# A minibinder for a Thermofilaceae nucleotidyl transferase domain

The target is a polymerase nucleotidyl transferase domain-containing protein from Thermofilaceae.

Target sequence: MPEKSLSSAGVRLLRLDYGCVLEALKSYAERVVAKGALLVVLVGSLARGDYTAYSDADVLVVLESSDKKPHERIPDFLDPTLPVDVDPFVYTLDEITRLAYEGSRIVQEAVERGVLLAGSESVFARIKDAFCARRNLCTNS

Starting binder: NRRRLRDFLLLLFHYLTRELRRRFEERIEEADDEEDRERIEREYDRERDIFKELWLALIRYFDEN

Folding the sequences together gives this model.
């Protein structure tokens, strides 16, 4: 095949169509929530705006509960059909709440620059409140 | 079991994809000029697309049986 069908994205001259990527990520997040996740938040370089054409999509996935160890959760949240590689960080509500009180970087990024792709705004607000409660960090925002 | 093997392979492909990008980033850091950078980017895009096609084929195989 001329130009190989695999290079069609490169033929468009933009490896990433950021609107298309965001729509794909929202659709992915809606499927994840439909399977039982409480919420999915975009974090990392795509959320901050300092991404490159080759950046992954870092997504925080929060579950009500899980009988799996953290590394065992990841396969259920991978989707190689997306136009961007997804790097899922999968926590239960109890785990992410603890990380919030500890001031963990993943929660800090979610609170400060995160984009809620799908799921419960009220649960996200609870996570933000837990993060801010430890040092009154939300008094300026 | 078949579900456990599928999950293992998905995780393996996930980490292999990350390793491919890590090597790409090293090559970009060592690039001499913009032309060199563009060649490295095109090579990475081609390699990544081939790798993703193989990954999708494997997933379809497990989904069908």
């Amino acid at each position: 095949m001329p130009e190989k069908s695999l290079s069609s994205a490169g033929v468009r001259l933009l490896r990433l169509d950021y609107g298309c990527v965001l729509e794909a990520l929202k659709s992915y997040a809606e499927r994840v929530v439909a399977k039982g996740a409480l919420l999915v938040v975009l974090v990392g370089s795509l959320a901050r705006g300092d991404y490159t054409a080759y950046s992954d999509a870092d997504v925080l996935v929060v579950l009500e509960s899980s009988d799996k160890k953290p590394h065992e959760r990841i396969p259920d949240f991978l989707d190689p059909t997306l136009p961007v590689d997804v790097d899922p960080f999968v926590y239960t509500l109890d785990e992410i709440t603890r990380l919030a009180y500890e001031g963990s970087r993943i929660v800090q990024e979610a609170v400060e620059r995160g984009v809620l792709l799908a799921g419960s705004e009220s649960v996200f607000a609870r996570i933000k409140d837990a993060f801010c409660a430890r040092r009154n960090l939300c008094t300026n925002s | 079991n078949r579900r456990r093997l599928r999950d293992f392979l998905l995780l393996l492909f996930h980490y292999l994809t990350r390793e491919l990008r890590r090597r790409f980033e090293e090559r970009i850091e060592e690039a001499d000029d913009e032309e060199d950078r563009e060649r490295i980017e095109r090579e990475y895009d081609r390699e990544r697309d081939i790798f993703k096609e193989l990954w999708l084929a494997l997933i379809r195989y497990f989904d069908e049986n």

Every structure and every effect of a mutation described here is inferred from computer predictions, not measured.

## Arginine 21 to glutamate, glutamate 41 to aspartate

Is a binder with these mutations predicted to bind more strongly than the starting design, our first reference? No, it appears to bind more weakly.

The binder's Arg21, on helix 1, forms salt bridges with the target's Asp56 and Asp85. Glutamate puts a negative charge beside both, and repulsion probably contributes to the loss. On helix 2, Asp41 pairs with target Arg12 and hydrogen-bonds to target Tyr54, but the pose shifts and the variant is dropped.

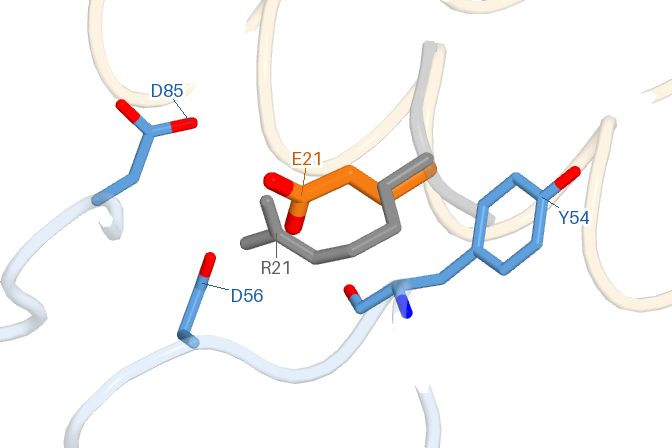
Arginine 21 to glutamate near target Tyr54, Asp56 and Asp85, with the old binder overlaid on the new pose, the old side chain gray, the new orange and the target blue. Only one of the repeated predictions is pictured each time, with dashes for its possible hydrogen bonds; the discussion ignores those that don't recur across predictions.

## Arginine 18 to histidine, phenylalanine 24 to alanine

Would swapping the reference for this variant improve our hit? No, it is a predicted setback.

Both mutations remove helix 1 contacts. Shorter and mostly uncharged, histidine loses Arg18's salt bridge to target Asp87 and only grazes Asp56. Alanine gives up Phe24's packing against target Tyr54. The binder's Glu25 and Ile28 now touch that ring, apparently without making up the difference.

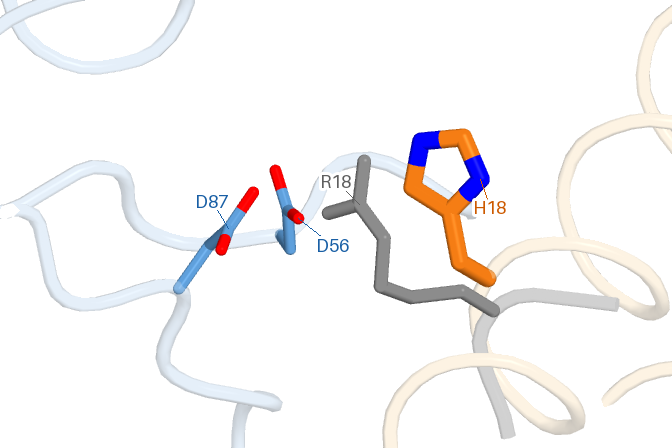
Arginine 18 to histidine, with target Asp56 and Asp87.

## Isoleucine 28 to histidine

Is this variant likely to gain or lose affinity? It is predicted to gain, and becomes the reference.

Ile28, farther along helix 1, has no consistent target contact. Histidine both packs against target Tyr54 and hydrogen-bonds to it, a polar ring suiting a partner that is itself aromatic and polar. Other contacts appear too: binder Glu25 with Tyr54, Glu41 with target Ala53, and Asp49 with target Arg15.

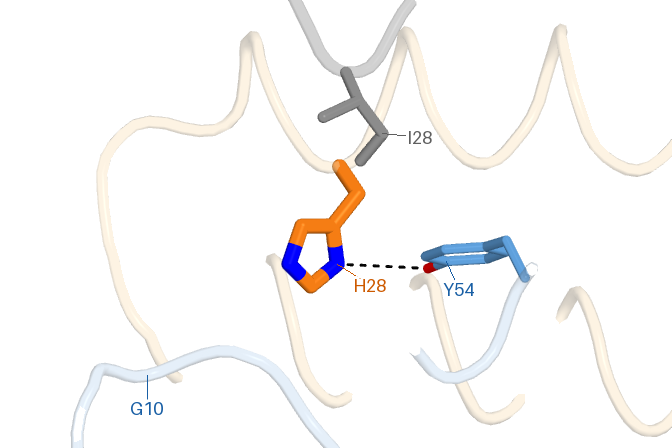
Isoleucine 28 to histidine, with target Gly10 and Tyr54.

## Leucine 10 to methionine, arginine 21 to methionine

Does this pair improve or worsen binding? It improves predicted binding, and both mutations are carried forward.

Leu10 rests on target Pro75 and Pro80, whereas flexible, nonpolar methionine reaches Leu78. Met21 still packs on target Asp56 but gives up arginine's salt bridges and its hydrogen bond to the Tyr54 backbone. Binder Arg18 takes over the Asp56 bridge, while Glu25 and His28 leave Tyr54. With so much lost, the contacts do not readily explain the gain.

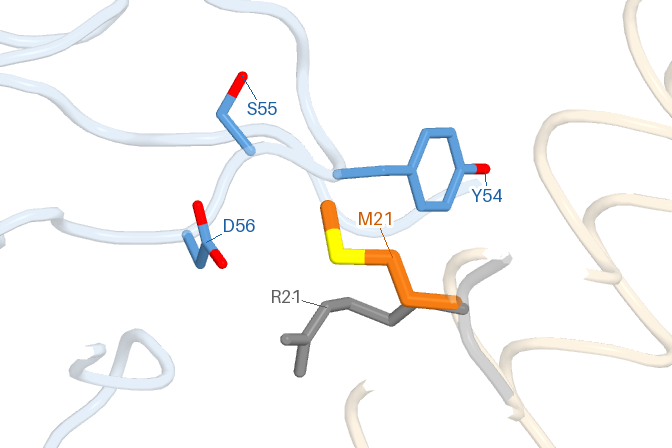
Arginine 21 to methionine near target Tyr54, Ser55 and Asp56, with the old binder overlaid on the new pose.

## Aspartate 45 to glutamate, lysine 52 to glutamine

Do these helix 2 mutations hurt binding? Yes, in the prediction they do.

Asp45 only brushes target Leu13, and the longer glutamate hydrogen-bonds to Tyr54. Gln52 keeps lysine's hydrogen bond to the backbone of target Pro80 but loses its packing there. Binder Glu41 also leaves Leu13. Lost packing may outweigh the new bond, though neither mutation can be singled out.

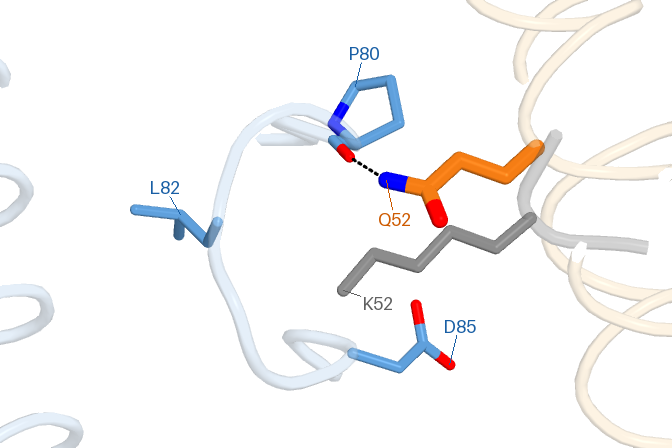
Lysine 52 to glutamine, with target Pro80, Leu82 and Asp85.

## Arginine 18 to phenylalanine, methionine 21 to tryptophan

If this variant were made, would it lose grip on the target? Yes, its grip is expected to loosen.

In the reference, Arg18 bridges to both target Asp56 and Asp87. Phenylalanine merely packs on Asp56, while Trp21 trades Asp56 for Tyr54. Binder Asp45 gains a bridge to target Arg15, and Glu41 leaves Tyr54. The acidic patch probably misses its positive partner.

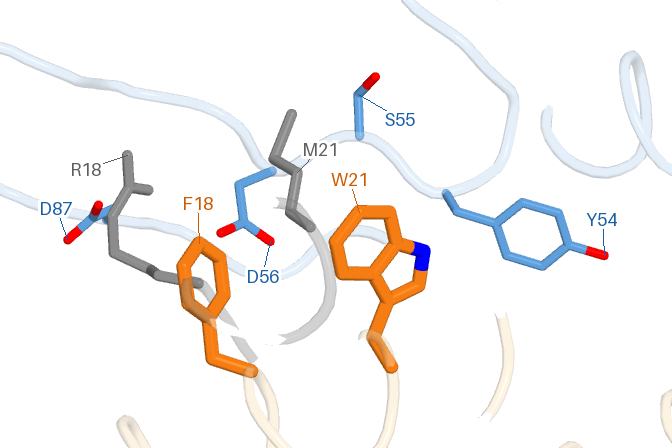
Arginine 18 to phenylalanine and methionine 21 to tryptophan, with target Tyr54, Asp56 and Asp87.

## Arginine 48 to valine

Is this variant predicted to bind more strongly? No, it appears to bind far more weakly.

Arg48, on helix 2, supplies the reference's salt bridge to target Asp85. Short, uncharged valine makes no lasting contact, and the pose shifts. Since this mutation comes alone, it suggests that the arginine helps hold the binder in position.

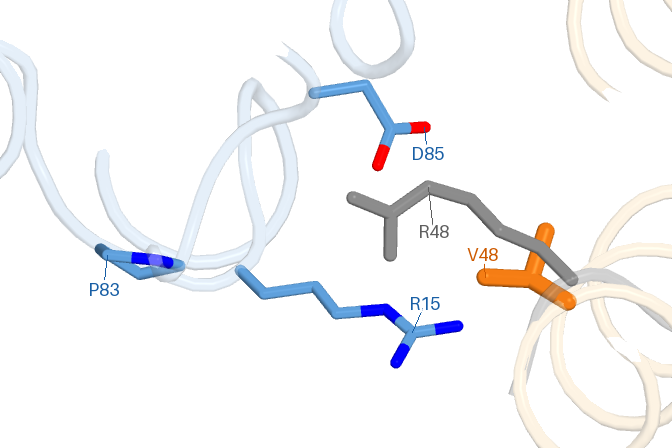
Arginine 48 to valine, with target Arg15, Pro83 and Asp85.

## Methionine 21 to tyrosine, leucine 56 to isoleucine

Would adopting this variant improve our hit? No, it is predicted to be a lateral change, so the reference stays.

Tyr21 packs on target Tyr54 instead of Asp56. The binder's Ile56 keeps leucine's contact with target Pro80 and adds Thr81, while Glu41 leaves target Leu13. These exchanges of packing seem to balance.

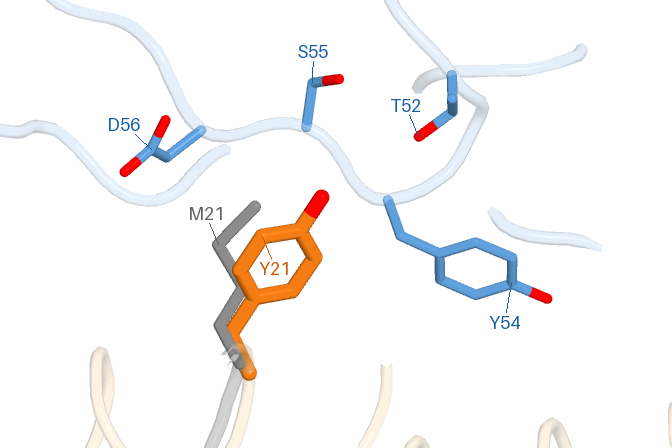
Methionine 21 to tyrosine, with target Thr52, Tyr54 and Asp56.

## Glutamate 41 to methionine, lysine 52 to leucine

Should we expect this variant to gain or lose affinity? It is predicted to lose a great deal.

In the reference, Glu41 packs on target Leu13 and Tyr54, and Lys52 hydrogen-bonds to the Pro80 backbone. Leucine's side chain cannot make that bond, which is one possible cause. However, the variant has no reliable modelled pose, so there are no new contacts to examine.

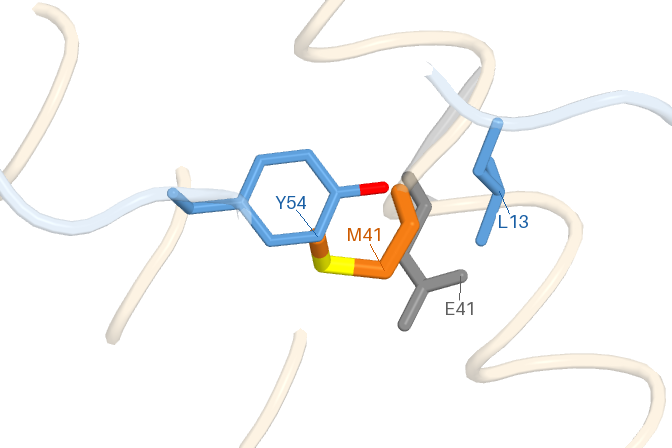
Glutamate 41 to methionine near target Leu13 and Tyr54, with the variant overlaid on the earlier pose.

## Arginine 48 to alanine, lysine 52 to glutamate

Do these mutations improve or worsen binding to the target? They are predicted to worsen it greatly.

The bridge to target Asp85 and the bond to Pro80 both disappear, and the binder docks differently. Ala48 now lies against target Arg12 and Leu13, while Glu52 pairs with Arg12 and touches Leu16. Losing Arg48 could be enough, judging by the valine variant, and a new salt bridge does not rescue the design.

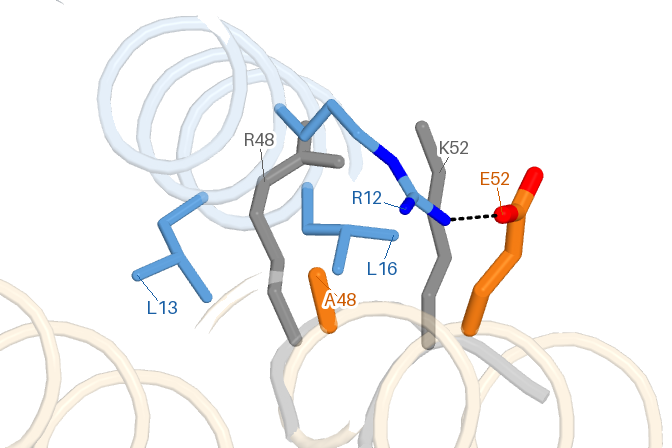
Arginine 48 to alanine and lysine 52 to glutamate near target Arg12, Leu13 and Leu16, with the old binder overlaid on the new pose.

## Methionine 21 to arginine, glutamate 41 to leucine

Does this pair hurt binding? No, it helps in the prediction, and the variant becomes the reference.

Where methionine only packs on target Asp56, Arg21 restores the salt bridges to Asp56 and Asp85 and the hydrogen bond to the Tyr54 backbone. Leu41 trades glutamate's Leu13 contact for target Ala53 and keeps Tyr54, a plausible setting for a nonpolar side chain. Binder Glu25 and His28 return to Tyr54, while Arg18 releases Asp56. Either mutation, or both, may be responsible.

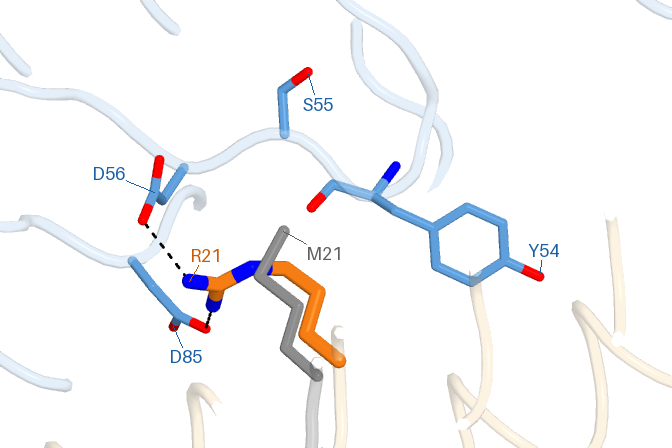
Methionine 21 to arginine, with target Tyr54, Asp56 and Asp85.

## Phenylalanine 24 to leucine, leucine 41 to tyrosine

Would this variant lose its hold on the target? Yes, its modelled hold weakens.

Leu24 still touches target Tyr54, and Tyr41 keeps the Ala53 and Tyr54 contacts while adding a hydrogen bond to the latter. But binder Tyr44 loses Tyr54. Perhaps moving the aromatic bulk spoils the fit around this ring.

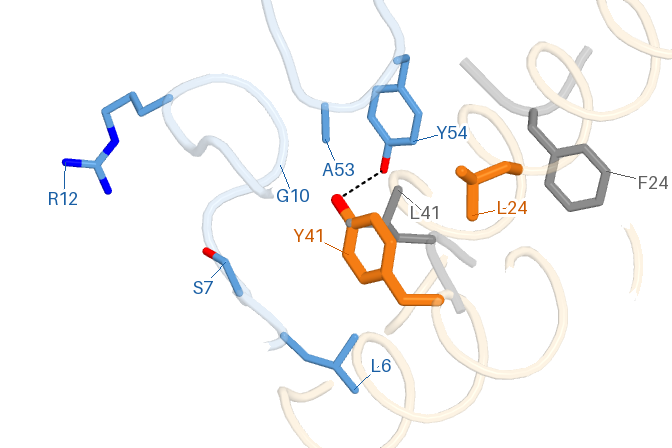
Phenylalanine 24 to leucine and leucine 41 to tyrosine, with target Arg12, Ala53 and Tyr54.

## Methionine 10 to leucine, tyrosine 44 to phenylalanine

Is stronger binding predicted for this variant? No, it appears far weaker.

Met10 spans target Pro75 and Leu78, but leucine touches only Pro75. Phe44 lacks tyrosine's hydroxyl yet still packs on target Tyr54, and binder Lys52 loses its packing on Pro80. Methionine's reach may matter, though these modest changes do not fully explain so large a drop.

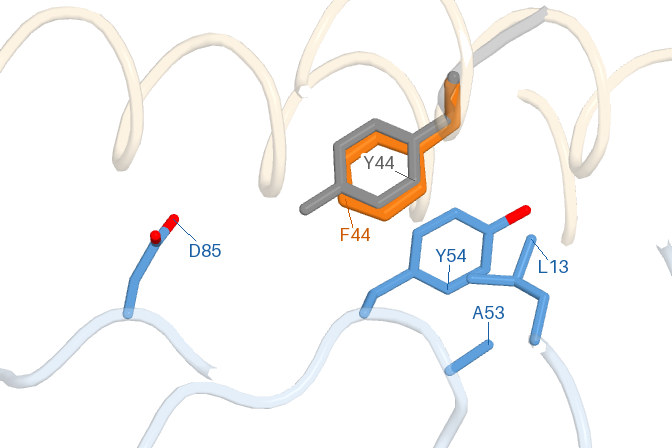
Tyrosine 44 to phenylalanine, with target Leu13, Ala53, Tyr54 and Asp85.

## Histidine 14 to methionine, arginine 21 to asparagine

Would switching to this variant improve our hit? No, it is a large predicted setback.

His14, on helix 1, packs on target Leu78 and hydrogen-bonds to Asp87. Methionine packs on Ile74 and Leu78 but loses Asp87. Asn21 reduces arginine's network to a hydrogen bond with target Asp85, although binder Arg18 picks up Asp56. Because an earlier reference managed without Arg21, losing His14 may be an important part of the cost.

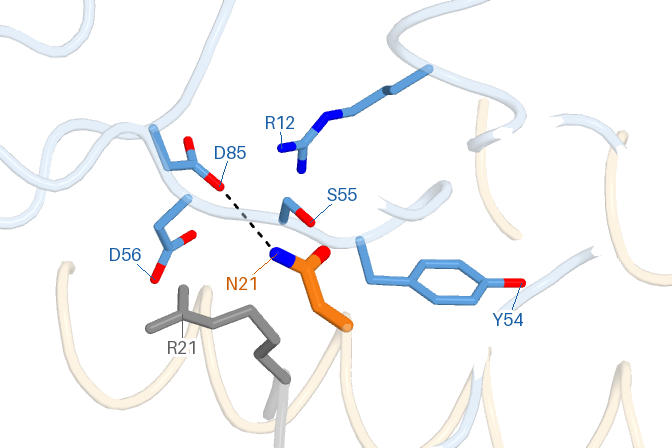
Arginine 21 to asparagine, with target Tyr54, Asp56 and Asp85.

## Lysine 52 to glutamine, leucine 56 to valine

Is affinity likely to rise or fall here? Probably neither: predicted affinity holds, and the reference stays.

This time Gln52 preserves lysine's packing on target Pro80 and its backbone hydrogen bonds to Pro80 and Leu82. Val56 also keeps Pro80, and binder Thr17 gains a hydrogen bond to target Asp85. In this setting, position 52 seems to need hydrogen bonding more than charge.

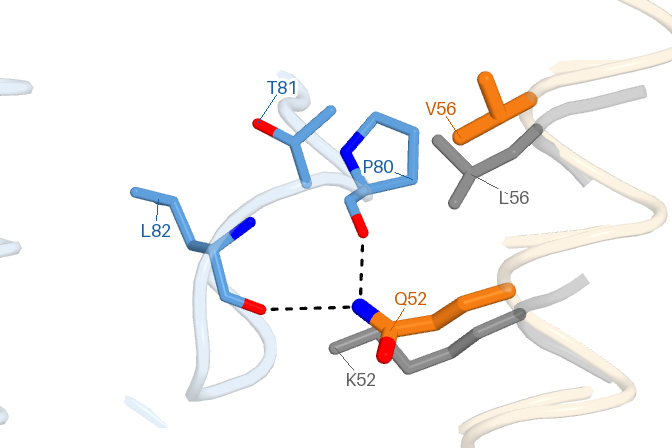
Lysine 52 to glutamine and leucine 56 to valine, with target Pro80, Thr81 and Leu82.

## Aspartate 7 to valine

Does this mutation improve or worsen binding? It worsens predicted binding.

Asp7, early in helix 1, lies near the like charge of target Asp76, so removing it might seem helpful. Yet it also packs on Pro75, which valine scarcely reaches. Binder Arg3 loses its bridge to Asp76, and His14 its hydrogen bond to Asp87. The aspartate may help position its neighbors.

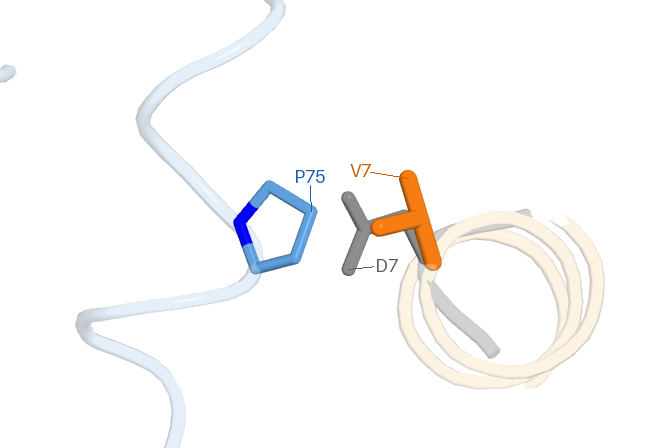
Aspartate 7 to valine, with target Pro75.

## What the predictions favor

The best design carries leucine 10 to methionine, isoleucine 28 to histidine and glutamate 41 to leucine, with Arg21 restored. It is predicted to bind far better than the start, with a confidently modelled interface.

Final binder: NRRRLRDFLMLLFHYLTRELRRRFEERHEEADDEEDRERILREYDRERDIFKELWLALIRYFDEN

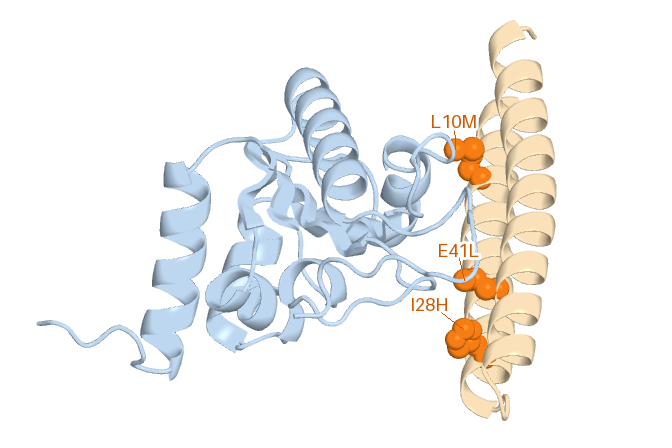
The final complex, with the target pale blue, the binder pale orange and side chains that differ from the start as orange spheres.

The predictions favor long, positive side chains facing the target's Asp56, Asp85 and Asp87. The binder's Arg18, Arg21 and Arg48 provide them, with His14 adding a hydrogen bond. The case is clearest for Arg48, while position 21 can also accommodate methionine or tyrosine.

Target Tyr54 is best surrounded by binder Phe24, His28, Leu41 and Tyr44, a mix of rings and nonpolar packing. The target's stretch from Ile74 to Pro80 suits the binder's hydrophobic Met10, Leu11, Trp55, Leu56 and Ile59, and binder position 52 appears to want a hydrogen-bond donor for the nearby backbone.

The predictions argue against removing Arg48, placing an acid at position 21, or replacing Asp7 with valine just to relieve repulsion. Variants that lose Arg18, His14 or Phe24 also fare worse, though each carries another mutation that may share the blame.